Mutating a minibinder against a DUF7079 family protein

The target is a DUF7079 family protein from Xanthomonadales.

Target sequence: MDARARMDLWEAFSDFFLDTELDEITFQHAARVVRRSGATRDEAEGVLWNEVFPVLYWNPQSVAGEWAGRPREWLVAHIRPSEGPARKVGPAWIVQEVEGCWEKVLEHLGSHA

Starting binder sequence: VRIEEDGDELTVTAPQSVLEDDAEFRPLMARVAAVLRRAAGAGRRPRLRVRHPLLLRRIRRLQQ

Here is the predicted structure of the unmutated complex.
Amino acid sequence: MDARARMDLWEAFSDFFLDTELDEITFQHAARVVRRSGATRDEAEGVLWNEVFPVLYWNPQSVAGEWAGRPREWLVAHIRPSEGPARKVGPAWIVQEVEGCWEKVLEHLGSHA
Amino acid sequence: VRIEEDGDELTVTAPQSVLEDDAEFRPLMARVAAVLRRAAGAGRRPRLRVRHPLLLRRIRRLQQ
Repeated sequence: MDARARMDLWEAFSDFFLDTELDEITFQHAARVVRRSGATRDEAEGVLWNEVFPVLYWNPQSVAGEWAGRPREWLVAHIRPSEGPARKVGPAWIVQEVEGCWEKVLEHLGSHA
Repeated sequence: VRIEEDGDELTVTAPQSVLEDDAEFRPLMARVAAVLRRAAGAGRRPRLRVRHPLLLRRIRRLQQ
């Protein structure tokens, strides 16, 4: 998976950490990015859990309120590649929230998924 | 940890150590749920003031 494809995954997966109710458009978009990346499901899951999650799971909003997400250049500056199988390291309730998001992406990747 | 109702606003503040420890997180959520149940019983649905995005999303689901 090339560096651009990995950064596209970082951006798509970062939406799972917004404070708003996520919809099917979010998960359909993430699934399209996974397909375009050429990553296997296991590789994409590794990007989510090993690369995006550790950076974003603890990210309090500013005093101004609502979480607006991080721009692509911020993600590129703070997220690092980390190969290997998915390692879910974090508070159980946060892991559960993000697992729910990933399960919805899998539904959009298809029935053999 | 602060769970404060002020008018129609509910503020929930917890340090990272509480949010990262499941044994402390469970009682926090039980307290939040109790406050929301009392508000609903009185016909109120307070606006939420919660800094952590995923905590806010989870508490919103308790109001649904």

Every structure and effect on binding described here comes from computation, not experiment.

1. The binder receives tyrosine in place of both Phe25 and His52. Its predicted grip on the target tightens. His52 hydrogen-bonds to the backbone of target Tyr57 and rests against Trp58; the larger Tyr52 does the same while also packing against target Tyr57, Trp93 and Ile94. Either ring at binder position 25 meets target Trp93. Fuller coverage of this hydrophobic patch probably helps, though neither mutation is tested alone. This mutant becomes the parent, the design on which further mutations are made.

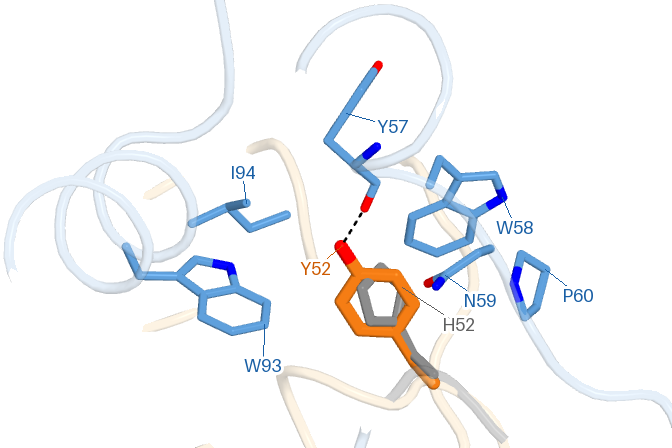
Tyrosine (orange) in place of His52 (gray), with target Tyr57, Trp58, Trp93 and Ile94 among the residues in blue. These views use one predicted model apiece and draw its polar contacts as dashes; the text follows the consensus of the predictions, so the two can differ.

2. This mutant has alanine in place of Pro27, phenylalanine in place of Leu55 and methionine in place of Arg58. Once these are in, the binder is predicted to bind more tightly. Met58 gives up arginine's hydrogen bond to target Gln96 and salt bridge to Glu97, but still lies against Trp93 and Glu97. Binder Phe55 only grazes target Trp93, where leucine packed, and position 27 makes no lasting contact. A nonpolar neighbor may suit the tryptophan, but the credit cannot be divided. All three carry forward.

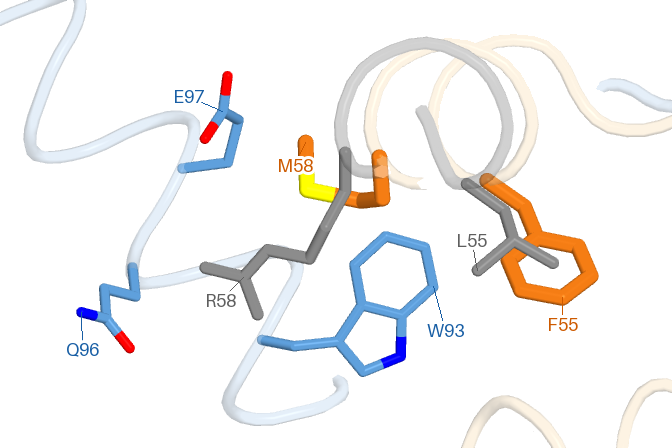
Methionine in place of Arg58 and phenylalanine in place of Leu55, with target Trp93, Gln96 and Glu97.

3. Next come phenylalanine in place of Tyr25 and glutamine in place of Val50. The model says they weaken the interface. Phe25 still meets target Trp93, and Gln50 forms a backbone hydrogen bond with target Gly65, which valine only brushed. Target Trp58 trades a hydrogen bond with binder Gln16 for one with Glu20. These contacts do not clearly explain the loss. The parent stays.

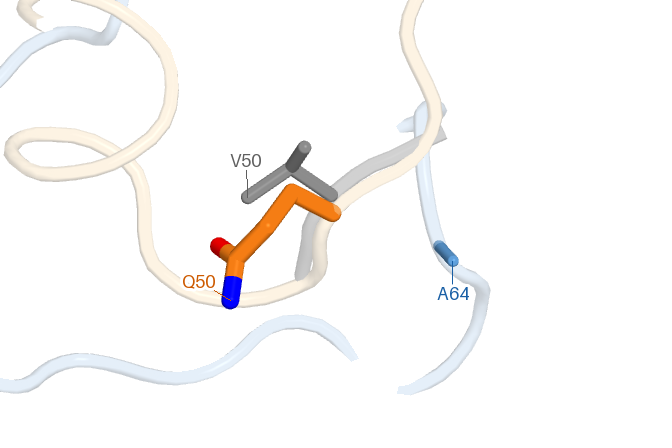
Glutamine in place of Val50, with target Ala64.

4. The mutations are proline in place of Leu19, lysine in place of Arg49 and serine in place of Arg61. The computed grip loosens sharply, and no reliable pose emerges. In the parent, Leu19 contacts target Trp58 and Trp93, Arg49 touches target Ala64, and Arg61 pairs with target Glu21 and Glu97. Proline may distort the binder's first helix, while serine cannot form those salt bridges. The mutant is dropped.

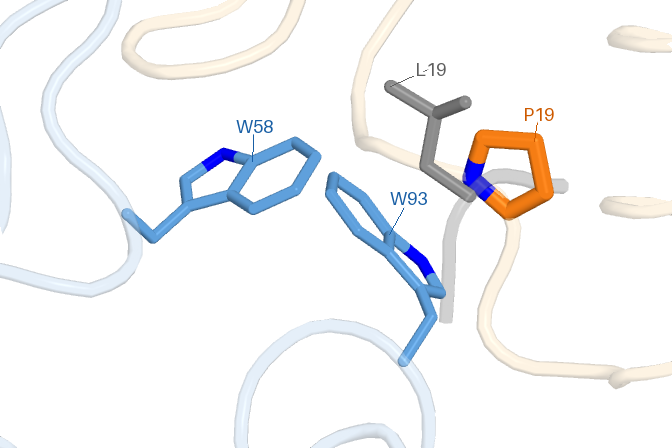
Proline in place of Leu19, overlaid on the parent's pose, with target Trp58 and Trp93.

5. With methionine in place of Leu48 and asparagine in place of Arg61, the binder is expected to bind far more loosely. It also sits differently: Met48 reaches target Thr20 and Leu22, whereas leucine skimmed Gly65. Binder Asn61 has no steady partner, so losing the charge that paired with target Glu21 and Glu97 is a plausible cause. The parent is kept.

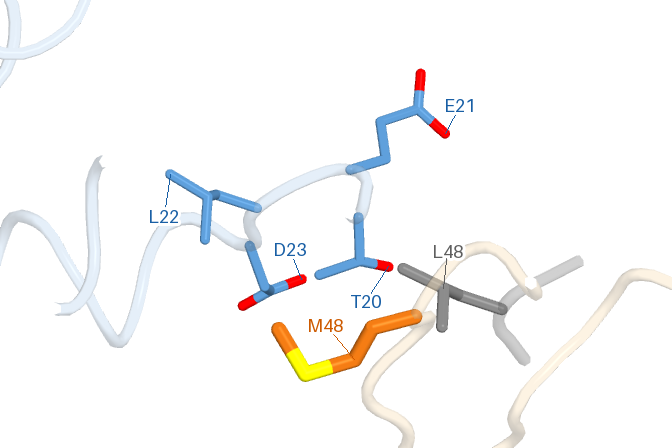
Methionine in place of Leu48, with the parent overlaid on the mutant's pose beside target Thr20, Glu21, Leu22 and Asp23.

6. This mutant carries glutamine in place of Val50 and asparagine in place of Arg57. The modelled interface weakens greatly, with no dependable pose. The parent's Arg57 hydrogen-bonds to the backbone of target Phe16, Leu18 and Thr20 and forms a salt bridge with Glu97. Asparagine has neither that reach nor that charge. Since Gln50 accompanies a milder loss in mutant 3, removing the arginine is the likelier cause. Neither mutation is kept.

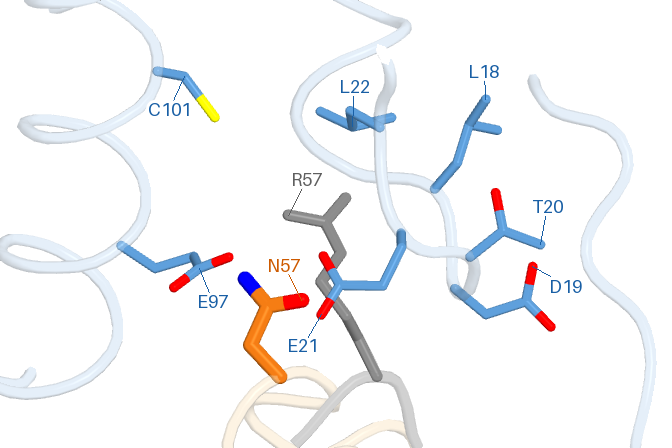
Asparagine in place of Arg57, overlaid on the parent's pose, with target Leu18 through Leu22 and Glu97.

7. The binder takes valine in place of Leu19 and isoleucine in place of Tyr25. Its predicted grip becomes much looser. Val19 retains the backbone hydrogen bond to target Trp93 but no longer reaches Trp58, while binder Ile25 still touches target Trp93. Some contacts appear elsewhere, but hydrogen bonds to target Tyr57 and Gln61 vanish. These smaller, beta-branched residues may fit both the tryptophans and their own helices less well. The parent stands.

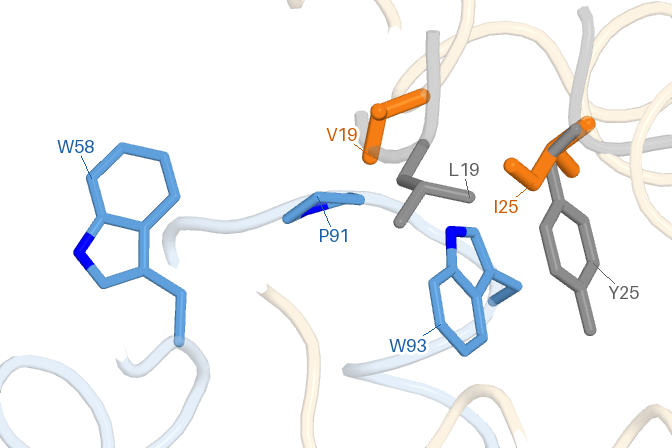
Valine in place of Leu19 and isoleucine in place of Tyr25, with target Trp58, Pro91 and Trp93.

8. Once it has threonine in place of Pro53 and glutamate in place of Arg57, the binder is predicted to bind much more weakly. The pose shifts, and neither new residue holds a contact. In the parent, Pro53 nestles against target Asp19, Gln61 and Trp67, and Arg57 lies among acidic target residues that would probably repel glutamate. The mutant is set aside.

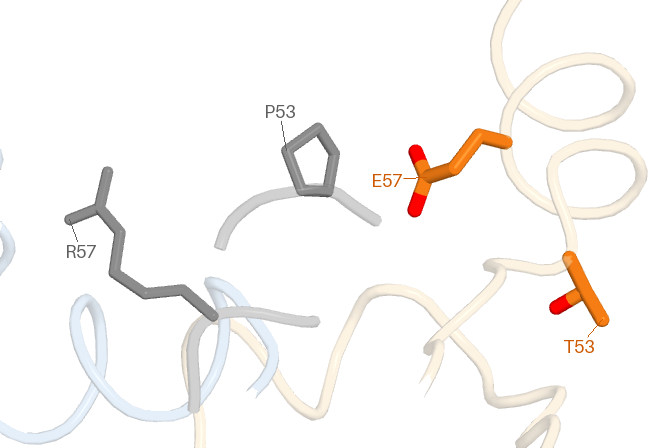
Glutamate in place of Arg57 and threonine in place of Pro53, with the parent overlaid on the mutant's pose.

9. Here the mutations are threonine in place of Glu9 and alanine in place of Val50. The model says they strengthen the interface. Neither new residue steadily touches the target, and valine's faint contact with target Ala64 and Gly65 disappears. Elsewhere, binder Glu20, Arg51 and Phe55 gain packing against target Trp58, Pro60 and Trp93, respectively, although some hydrogen bonds are lost. The benefit may be indirect, through a small change in seating. This mutant is the new parent.

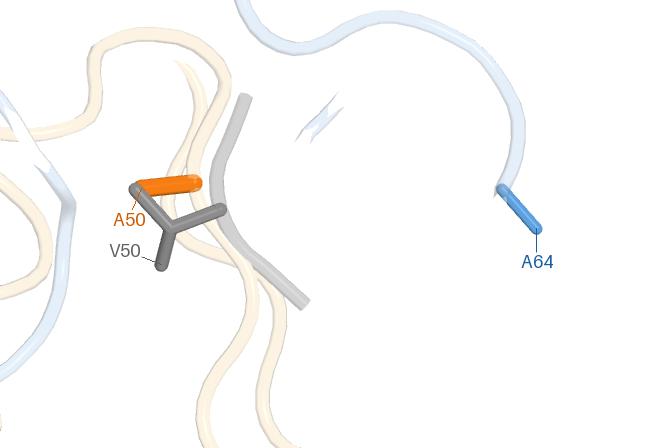
Alanine in place of Val50, with target Ala64.

10. This mutant combines arginine in place of Tyr25, isoleucine in place of Phe55 and methionine in place of Leu56. Its computed grip slackens greatly, and its placement is uncertain. The parent's Tyr25 and Phe55 both lean on target Trp93, and its Leu56 on target Asp19. Removing both aromatic rings from beside the tryptophan may be the main cost. The parent is unchanged.

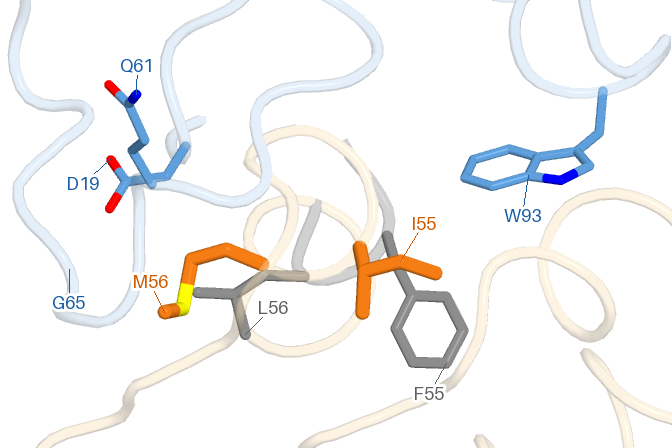
Methionine in place of Leu56 and isoleucine in place of Phe55, with target Asp19, Gln61, Gly65 and Trp93.

11. With lysine in place of Arg51 and glutamate in place of both Arg57 and Met58, the binder is expected to hold far more loosely. No trustworthy pose results. The parent's Arg51 meets target Pro60 and Gln61, and lysine is a mild change there. Binder Arg57 and Met58 both contact target Glu97, so charge repulsion from the glutamates is a likelier explanation. None carries forward.

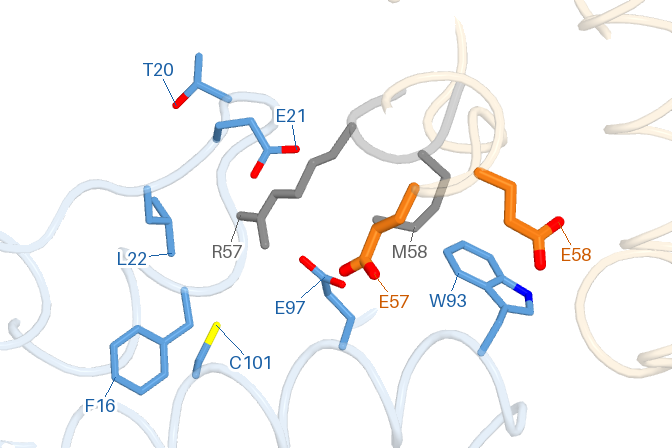
Glutamate in place of Arg57 and Met58, overlaid on the parent's pose, with target Glu21, Trp93 and Glu97.

12. The binder gets arginine in place of Leu56 and histidine in place of Met58. The model finds a much weaker interface. Arg56 adds a salt bridge to target Asp19, which leucine merely touched. Binder His58 stays against target Trp93 and exchanges packing against Glu97 for a hydrogen bond. The contacts do not explain the result, although new polar bonds need not repay the cost of displacing water. The parent remains.

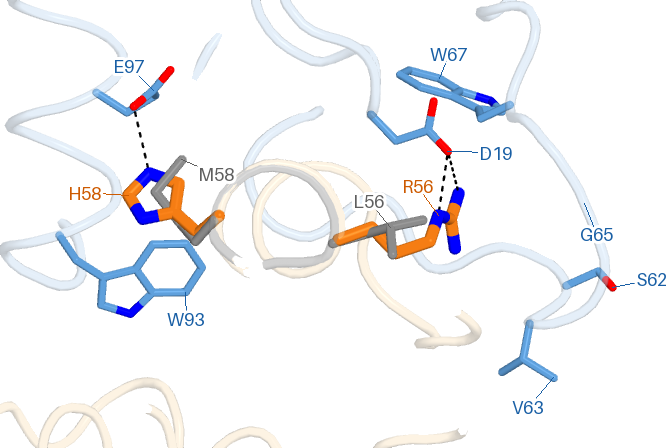
Arginine in place of Leu56 and histidine in place of Met58, with target Asp19, Trp93 and Glu97.

13. Next are valine in place of Leu54 and tyrosine in place of Arg60. The predicted grip loosens severely, leaving no convincing pose. The parent's Leu54 fits against target Phe17 and Trp93, which the shorter valine may fail to reach. Tyrosine also cannot reproduce arginine's salt bridge to target Asp19, so this mutant alone cannot separate the causes. Both mutations are discarded.

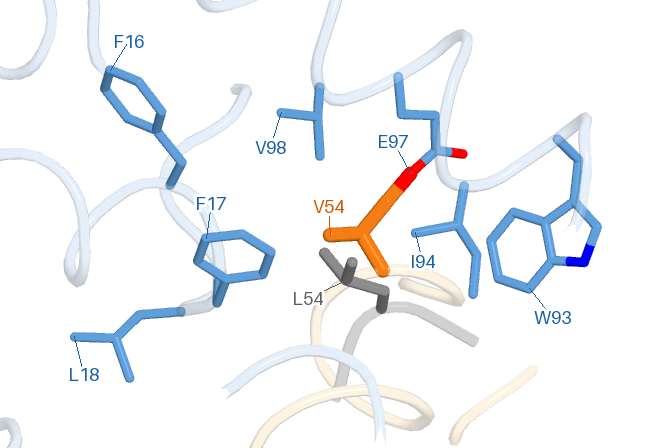
Valine in place of Leu54, with target Phe17, Trp93, Ile94 and Val98.

14. Given asparagine in place of Gln16 and phenylalanine in place of Tyr25, the binder is predicted to bind more loosely. Position 16 still packs against target Trp58, and position 25 against target Trp93, so no lost contact accounts for it. Mutant 3 also carries Phe25 and falls behind, suggesting, without proving, that the tyrosine hydroxyl matters. The parent is retained.

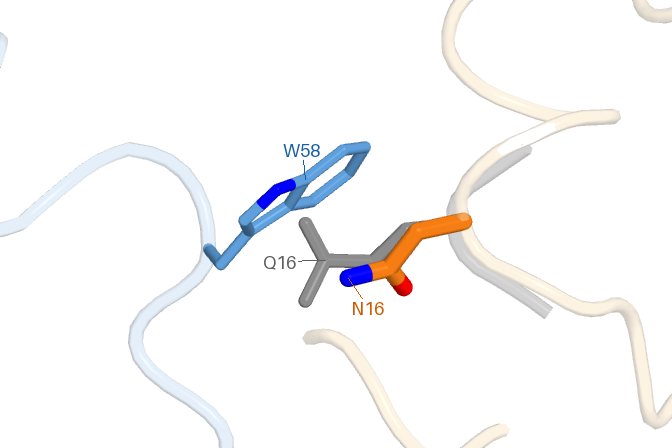
Asparagine in place of Gln16, with target Trp58.

15. This mutant has glutamate in place of Arg51 and glycine in place of Arg60. The model says the interface strengthens. Glu51 preserves the backbone hydrogen bond with target Gln61 but loses packing against Pro60. Binder Gly60 gives up arginine's bonds to target Asp19, while binder Arg57 gains a backbone hydrogen bond with that aspartate and packing against target Glu21. This closer fit may outweigh the losses. Arg60 thus appears dispensable, which casts suspicion on Val54 in mutant 13, though tyrosine's bulk could also matter there. Both mutations join the parent.

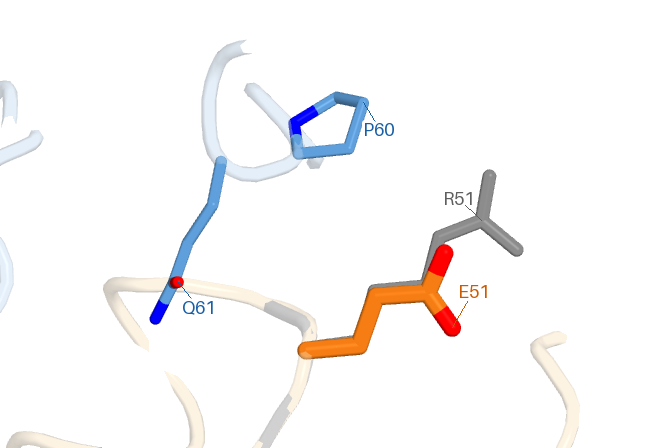
Glutamate in place of Arg51, with target Pro60 and Gln61.

16. The mutations are aspartate in place of Leu19 and phenylalanine in place of Arg61. The computed grip is far looser, and the binder cannot be placed reliably. Aspartate would put a charge where leucine covers target Trp58, and phenylalanine would forfeit the salt bridges to target Glu21 and Glu97. Either could account for the loss, and the parent stays.

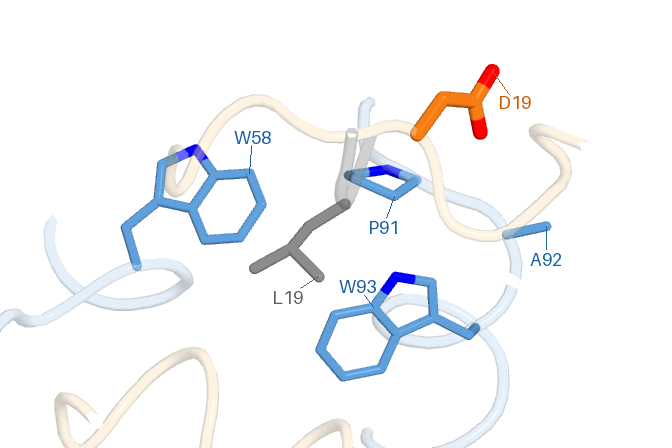
Aspartate in place of Leu19, overlaid on the parent's pose, with target Trp58, Pro91, Ala92 and Trp93.

The best design overall is mutant 15, which has a confidently modelled interface and is predicted to bind far better than the start. It accumulates Thr9, Tyr25, Ala27, Ala50, Glu51, Tyr52, Phe55, Met58 and Gly60.

Final binder sequence: VRIEEDGDTLTVTAPQSVLEDDAEYRALMARVAAVLRRAAGAGRRPRLRAEYPLFLRMIGRLQQ

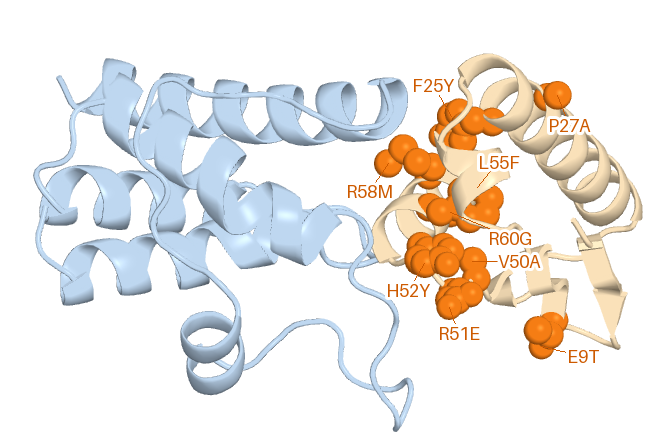
The final complex, with the target pale blue, the binder pale orange and side chains that differ from the start as orange spheres.

The predictions favor a binder that covers target Trp58 and Trp93 with ample, mostly nonpolar side chains. Binder Leu19 and Tyr52, flanked by Gln16 and Glu20, meet the first tryptophan, while Tyr25, Leu54, Phe55 and Met58 surround the second. They also favor long, positively charged arginines at binder positions 57 and 61: the former bonds to the target backbone at Phe16, Leu18 and Thr20, the latter pairs with target Glu21, and both reach target Glu97. Small residues are acceptable at binder positions 50 and 60.

Because the mutations come in groups, each preference remains an inference. With that caution, the predictions argue against replacing binder Arg57 or Arg61, placing acidic residues at 19, 57 or 58, using smaller beta-branched residues at 19, 25, 54 or 55, and trading the nonpolar pair at 56 and 58 for polar side chains.